Interviewer: The target is a histidine phosphatase family protein from Nocardioidaceae, with this sequence: MTLFLVRHGRPLVDPTRPAAEWELDPTAYDDVWALRVSGRLPELAAWFCSPEPKATQTAQLLTDAGVGILDELREQERDTGWHADFEDCVRRAFADPDTAAAPGWEPIAATRDRLLPAVRRVLDVHGDQDVVLVGHGTAWTLLVAELTGRPPDLARWAEMAMPDVLVVP

The starting nanobody, numbered sequentially along its chain, is: QVQLQESGGGLVQAGGSLRLSCAASGYTGSFDVMAWYRQAPGKEREFVAAINYDGDTKYADSVKGRFTISRDNAKNTVYLQMNSLKPEDTAVYYCAAWLLSRVGVYVYWGQGTQVTVSS

Modelled complex:
């Protein structure tokens, strides 16, 4: 069993709605299809995704299989806008997991507490299968660190494309 | 560092017109979206208009047909042409610029320009 963590494709920025409600940008459809046909994802897998539209829409393009939607896979909760120092806020969140790094942000420890148990249950139930999860960059950085026991890889987080794939052996 | 500078605000009679400008500095690429918001005293900041890199526009219902957003990509500048102004349009108008990056979406704000519409 191999765990594949897919970051959603590029979202369509909508200044009238919270980022959690943004949809996959139609101009990103070709990049998502390129991932689908790349051979980088397993032919047979159990599929799950975040409830956020950009993630569900990415998953719908990547597979014809049924995709389970798990609320726990949503991104670290943030306010409706992004901060000008967004990268520094993310780095502070990982450095001090119990403290909100910015107004309106959940502490990264709260993200961990919902994300990790849900993923462990999926892995337990599907232990003989490859598993693909479609979601978000901060959530996946956190998840890899927790599953491997290594520090969060913020260099990889900063380089992650949309879409992108992280493989957890 | 990205900075947004609004100009063109002022006092105008009802039925009149104003043109707001917002120039961005500190970034040489194109923003994904440039937008205008406004905030009247004692009220929440509200969306007014937006324009994306392709020139597609979006307007609040209260300003449709009266306001026109446009952008000059070469100058990294967004404009708001405000016609048929009403006293209800009185507010501080804020420019915002949205930039999608690999790590996330950045939003930059101007300091605002006052628009006052007298009856």
């Amino acid at each position: 069993m191999t765990l594949f963590l897919v970051r959603h494709g590029r979202p369509l920025v909508d200044p009238t709605r919270p980022a959690a409600e943004w949809e996959l940008d139609p101009t990103a459809y070709d990049d998502v299809w390129a991932l689908r046909v790349s051979g980088r994802l397993p032919e047979l897998a159990a599929w799950f995704c975040s409830p956020e539209p950009k993630a569900t829409q990415t998953a719908q393009l990547l597979t014809d299989a049924g995709v389970g939607i798990l609320d726990e896979l949503r991104e670290q909760e943030r306010d409706t806008g992004w901060h000008a120092d967004f990268e520094d806020c993310v780095r502070r969140a990982f450095a001090d997991p119990d403290t909100a790094a910015a107004p309106g942000w959940e502490p990264i420890a709260a993200t961990r507490d919902r994300l990790l148990p849900a993923v462990r249950r999926v892995l337990d139930v599907h232990g003989d299968q490859d598993v693909v999860l479609v979601g978000h960059g901060t959530a996946w950085t956190l998840l890899v660190a927790e599953l491997t026991g290594r520090p969060p890889d913020l260099a990889r987080w900063a380089e992650m494309a949309m879409p992108d794939v992280l493989v957890v052996p | 560092q990205v900075q947004l500078q609004e100009s063109g605000g002022g006092l105008v009679q009802a039925g009149g017109s104003l043109r707001l400008s917002c120039a961005a500095s500190g970034y040489t690429g194109s923003f994904d979206v440039m937008a205008w918001y406004r905030q009247a005293p004692g009220k929440e900041r509200e969306f007014v208009a937006a324009i994306n890199y392709d020139g597609d526009t979006k307007y609040a219902d209260s300003v449709k047909g009266r306001f026109t957003i446009s952008r000059d990509n070469a100058k990294n500048t967004v404009y708001l042409q405000m016609n048929s102004l009403k006293p209800e349009d009185t507010a501080v108008y804020y420019c915002a610029a949205w930039l999608l990056s690999r790590v996330g979406v950045y939003v930059y704000w101007g300091q605002g320009t006052q628009v006052t519409v007298s009856s």

Designer: However believable they seem, all the structures and binding effects here are computed, not measured.

Interviewer: The first candidate is Y106→W, in the binder's CDR3. What happens?

Designer: It brings a large predicted loss. Y106 rests against the target's F86, whereas with tryptophan the binder cannot be placed reliably. The larger ring may not fit, but that is an inference. The starting design remains the parent, the best so far against which each candidate is compared.

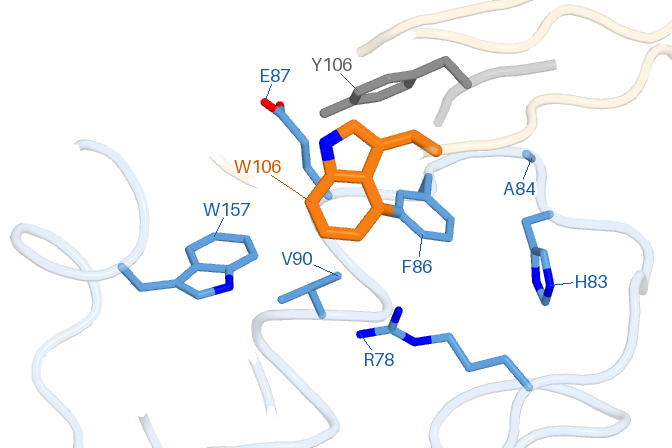
Y106→W near target H83, F86 and E87, with the old side chain in gray, the new one in orange and target residues in blue. Each close-up shows one of several predicted models, with close polar atoms joined by dashes; the text counts only contacts that most of the models share.

Interviewer: What about R102→V, in the same loop?

Designer: Computed binding goes down sharply. R102 hydrogen-bonds through its backbone to target R7, and also lies against target E159 and bonds to its backbone. The valine version has no dependable pose. A short, branched side chain presumably cannot replace arginine's long polar reach.

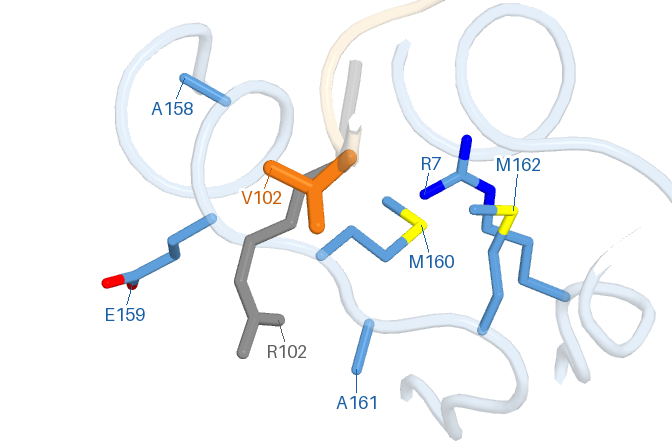
R102→V beside target R7, E159 and A161.

Interviewer: And Y53→H, in CDR2?

Designer: The modelled interface improves, and this becomes the parent. Y53 only grazes target D25 and T27, and histidine makes no consistent contact in this model, so the contacts don't explain the gain.

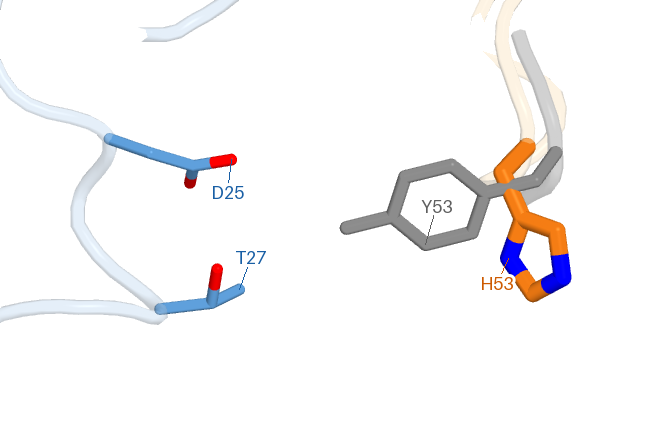
Y53→H with target D25 and T27.

Interviewer: How does D32→Y in CDR1 fare?

Designer: It is expected to hurt badly. D32 sits against target V13, and with tyrosine no convincing complex emerges. The edit both removes a charge and adds a bulky ring, and either could be responsible. The parent keeps D32.

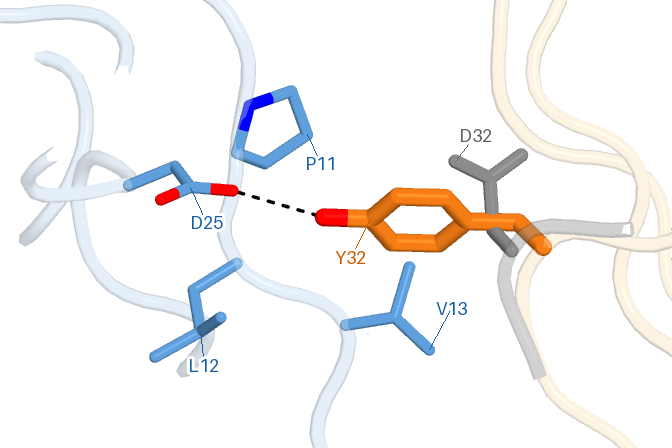
D32→Y near target P11, L12 and V13.

Interviewer: Back in CDR3, what does L100→A do?

Designer: It gives a predicted loss. Leucine touches target R10, P11 and M162, while alanine reaches only R10. Its neighbours rearrange too: binder R102 gives up its bonds to target R7 and E159 for a backbone bond to M162, and binder V103 leaves target W157 and bonds to R7. Leucine probably both fills this spot and positions the loop, and it stays.

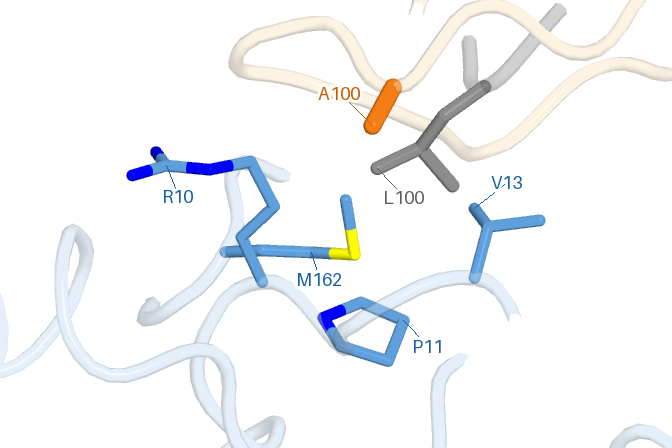
L100→A among target R10, P11, V13 and M162.

Interviewer: What comes of V103→W?

Designer: The modelled interface deteriorates severely. V103 nestles against F86, W157 and A158, all in target helices, and the tryptophan version has no trustworthy placement. That patch is hydrophobic, but it may have too little room for a double ring.

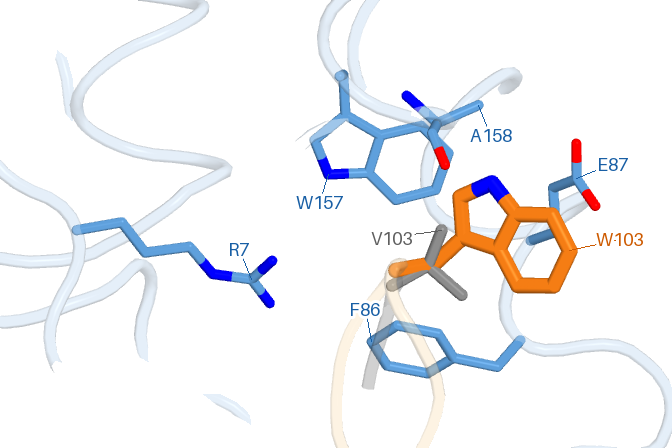
V103→W near target F86, W157 and A158.

Interviewer: And V103→L at the same position?

Designer: Computed binding goes down, so valine stays. Leucine still meets target W157 and A158, but touches E87 in place of F86. Next door, binder R102 picks up target M160 and loses its bond to the E159 backbone. Together with the tryptophan result, this suggests that the site prefers a compact side chain, with even one extra carbon shifting the loop.

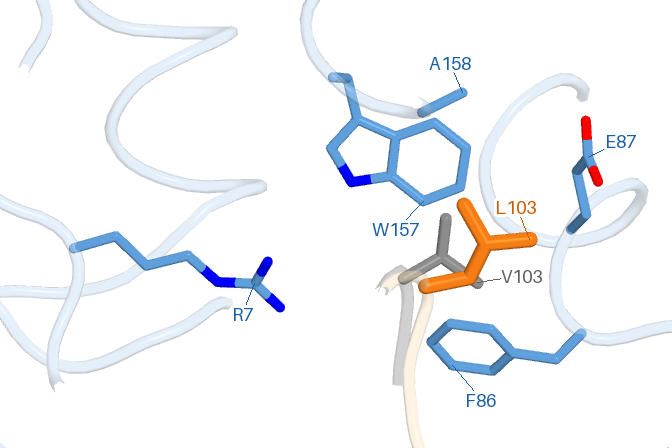
V103→L with target F86, E87, W157 and A158.

Interviewer: One candidate combines V105→I, Y106→H and Y108→R. How does it compare?

Designer: Computed binding is about level, and none of the three is carried forward. I105 keeps valine's contact with target W22 and adds T80. H106 keeps target F86 and adds W82, which R108 also reaches where Y108 had no lasting contact. Touching more of the target need not make a better design, though opposing effects could be hidden in this combination.

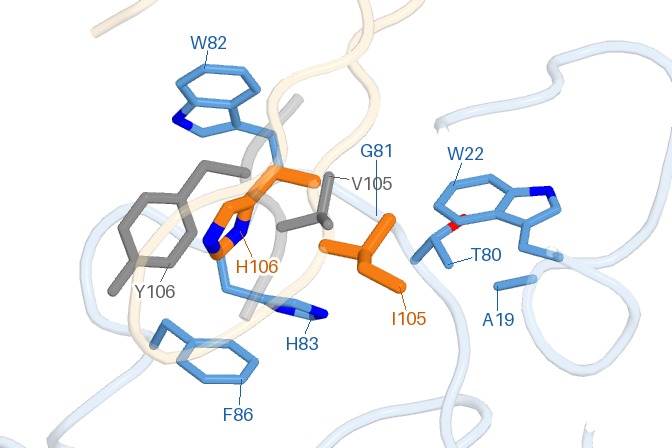
Y106→H and V105→I near target W22, T80, W82 and F86.

Interviewer: What is the result for V107→R?

Designer: A large predicted loss, which leaves the parent as it is. Valine lies against target W82, whereas arginine merely brushes T80, G81 and W82. Binder F47 and A50 gain contact with target P15, without making up for it. A small nonpolar group likely sits on the W82 ring better here than a long, flexible, charged one.

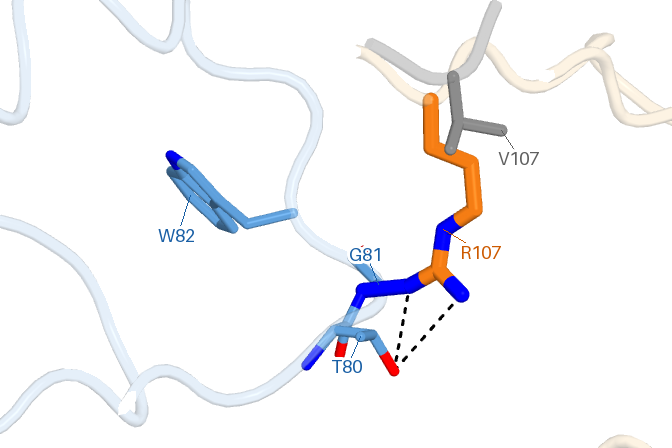
V107→R beside target T80, G81 and W82.

Interviewer: How about W98→A, also in CDR3?

Designer: Computed binding goes up, making this the new parent. Tryptophan contacts target V13, P15 and W22, while alanine has no regular partner. Elsewhere, the binder's framework residue Y37 gains a hydrogen bond to target W82, and binder H53 gains one to target D25, although binder D54 also comes close to that like-charged aspartate. Removing the large ring may let the binder settle differently, in a way that outweighs the lost packing.

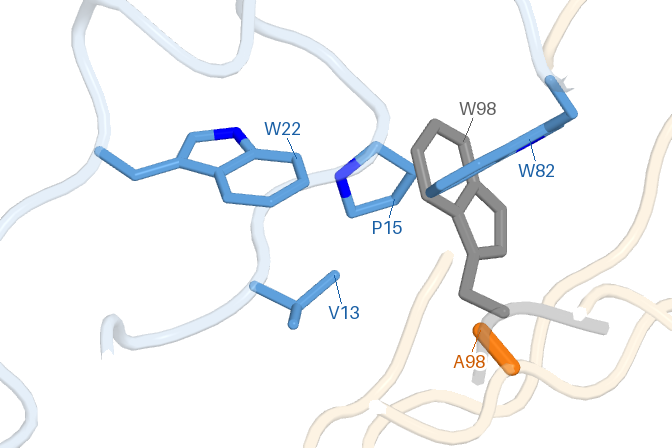
W98→A with target V13, P15, W22 and W82.

Interviewer: On this parent, what does H53→Y do?

Designer: It is expected to hurt a great deal, so H53 is retained. Histidine rests on target L12 and hydrogen-bonds to D25. Tyrosine also bonds to D25, but leans on T27. The bond from binder Y37 to target W82 disappears, as does the close approach of binder D54 to target D25. A bond to D25 is evidently not enough, and the smaller ring may allow a better seating.

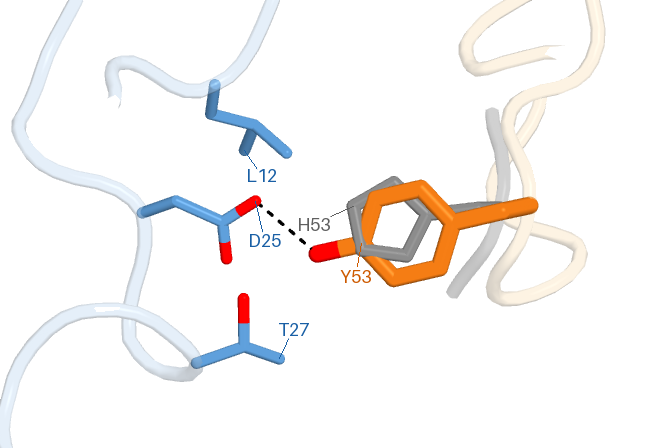
H53→Y near target L12, D25 and T27.

Interviewer: What happens with R102→Y, V103→Y and G104→M together?

Designer: Computed binding drops steeply. In the parent, R102 bonds to target R7 and E159 and touches A161, V103 meets target W157 and A158, and G104 skims target F86. With all three replaced, no reliable pose is found. No single edit can be blamed, though the result agrees with the earlier losses at 102 and 103.

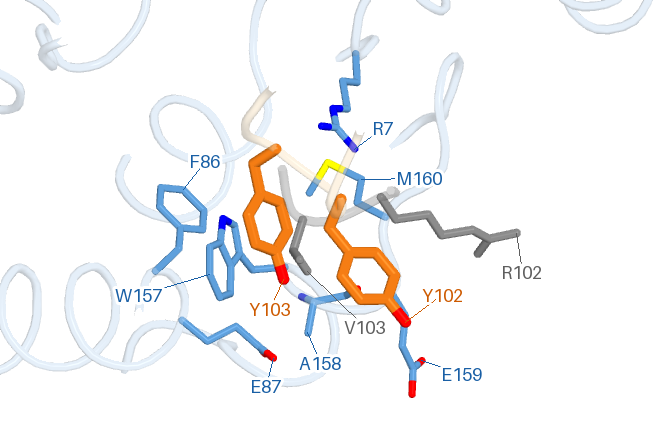
V103→Y and R102→Y beside target R7, W157, A158 and E159.

Interviewer: And Y106→N by itself?

Designer: The prediction is essentially unchanged, and the parent keeps tyrosine. In this parent Y106 has only a glancing contact with target E87, and asparagine has no persistent one. The ring seems to contribute little in this setting, so there is little to lose.

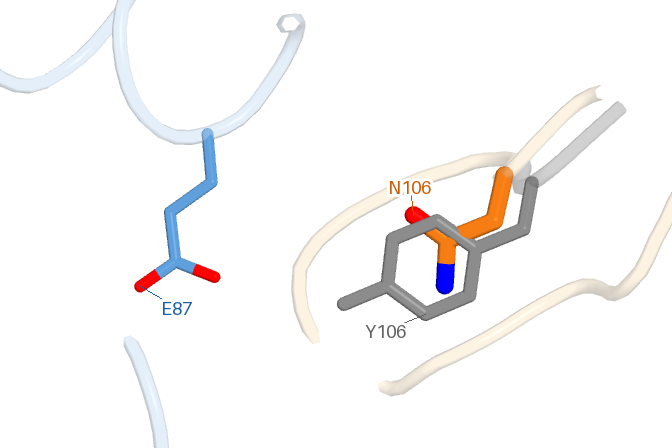
Y106→N with target E87.

Interviewer: How does the combination of H53→Y, A98→W and L99→F do?

Designer: The modelled interface deteriorates, and the edits are dropped. Unlike alanine, W98 reaches target V13, P15, W22 and W82, but Y53 lacks histidine's contacts with target L12 and D25. Position 99 has no stable contact either way. Binder Y37 moves its hydrogen bond from target W82 to the P15 backbone. Two of these edits undo earlier predicted gains, which could account for the result, and the effect of F99 is not isolated.

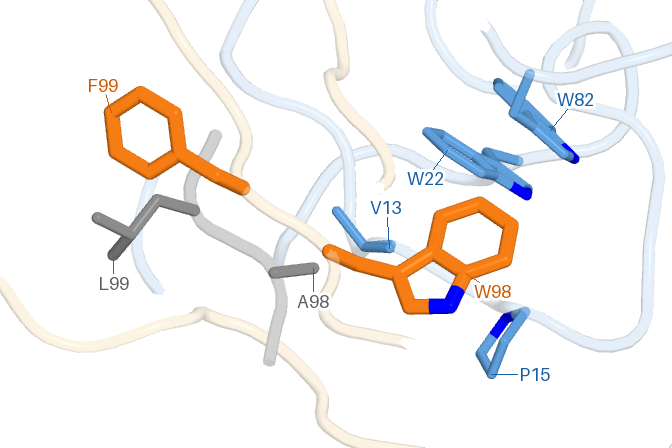
A98→W and L99→F near target V13, P15, W22 and W82.

Interviewer: What about K58→R, in CDR2?

Designer: That is a predicted loss, and lysine stays. Both residues form a salt bridge with target D14 and touch T16. Arginine loses lysine's packing against D14, although it also avoids a close approach to the positive target R17. Charge alone doesn't settle this position, and lysine's slimmer tip may simply fit better.

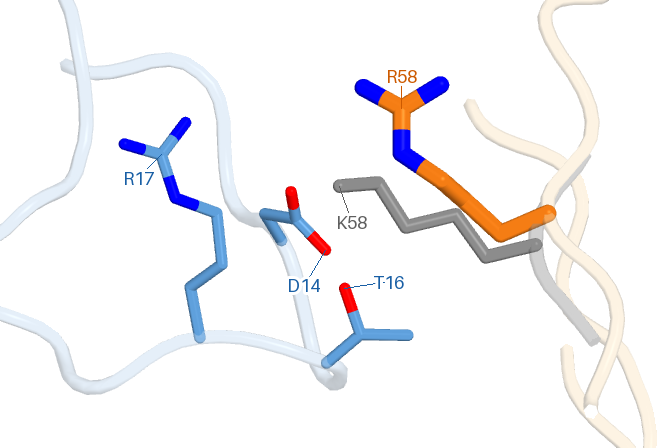
K58→R among target D14, T16 and R17.

Interviewer: What do D56→G, A98→F and Y106→N do as a group?

Designer: They produce a predicted gain, and all three pass into the parent. F98 lies against target P15 and W82, where alanine had no steady contact, while binder Y37 loses its bond to W82. Position 56 in CDR2 has no consistent contact before or after, and N106 gives up tyrosine's faint touch on target E87. Phenylalanine may supply packing without tryptophan's bulk. However, although Y106→N was neutral alone, nothing separates the effect of F98 from that of G56.

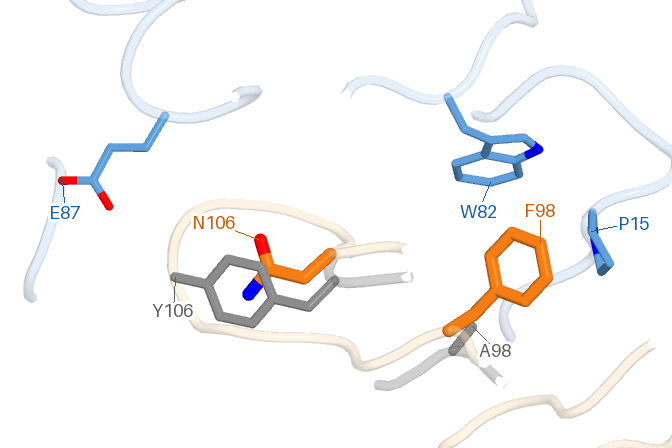
A98→F and Y106→N with target P15, W82 and E87.

Interviewer: And H53→Q?

Designer: Computed binding goes down, so histidine remains. H53 hydrogen-bonds to target D25, while glutamine holds no lasting contact. Binder D32 and K58 also lose their packing on target V13 and D14, respectively. New contacts from binder Y37, F98 and N106 to target P15, V13 and A84 don't compensate. Glutamine can form hydrogen bonds too, but its flexible chain may hold them less well than a compact ring.

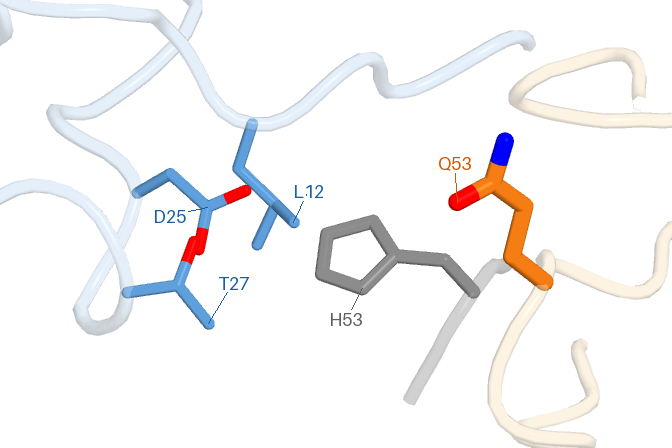
H53→Q beside target L12, D25 and T27.

Interviewer: Which design comes out best overall?

Designer: The one carrying Y53→H, D56→G, W98→F and Y106→N relative to the start. It shows a large predicted gain over that design, and its interface is modelled with confidence. Its sequence is: QVQLQESGGGLVQAGGSLRLSCAASGYTGSFDVMAWYRQAPGKEREFVAAINHDGGTKYADSVKGRFTISRDNAKNTVYLQMNSLKPEDTAVYYCAAFLLSRVGVNVYWGQGTQVTVSS

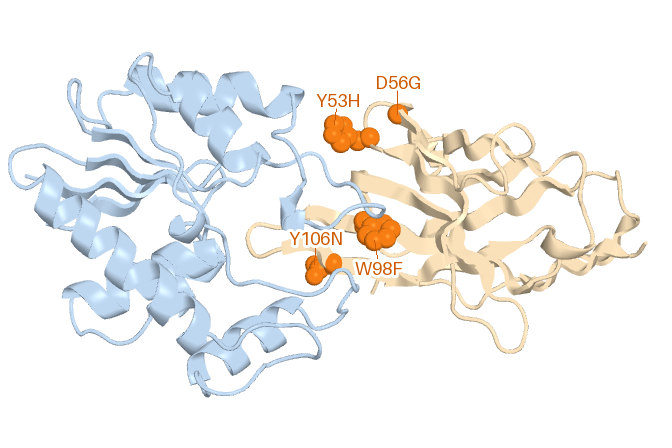
The whole final complex, with the target in pale blue, the binder in pale orange and side chains that differ from the start as orange spheres.

Interviewer: So what does this target want from a binder?

Designer: The predictions favor a CDR3 with well-fitted nonpolar side chains around one polar anchor. Leucine at 100 spans target R10, P11, V13 and M162. Arginine at 102 supplies hydrogen bonds to target R7 and E159. Compact valines suit 103, against target W157 and A158, and 107, against target W82, while V105 covers target V13, W22 and W82. At 98 they favor alanine over tryptophan, and the best design has phenylalanine, with the caveat that it arrives alongside other edits. Position 106 can do without its ring.

In CDR2 they favor histidine at 53, facing target D25, over tyrosine or glutamine, and lysine over arginine at 58 for the salt bridge to target D14. Binder D32, V33 and F47 complete the cover of target V13, P15 and T16, though V33 and F47 are never varied. Binder D54 remains close to the like charge of target D25, at an unknown cost.

They disfavor tyrosine at 32, tryptophan at 106, larger side chains at 103, arginine at 107, and shortening L100 or R102. Throughout, the modelled interface appears to reward a side chain that fits and leaves its neighbours well placed more than one that simply touches more of the target.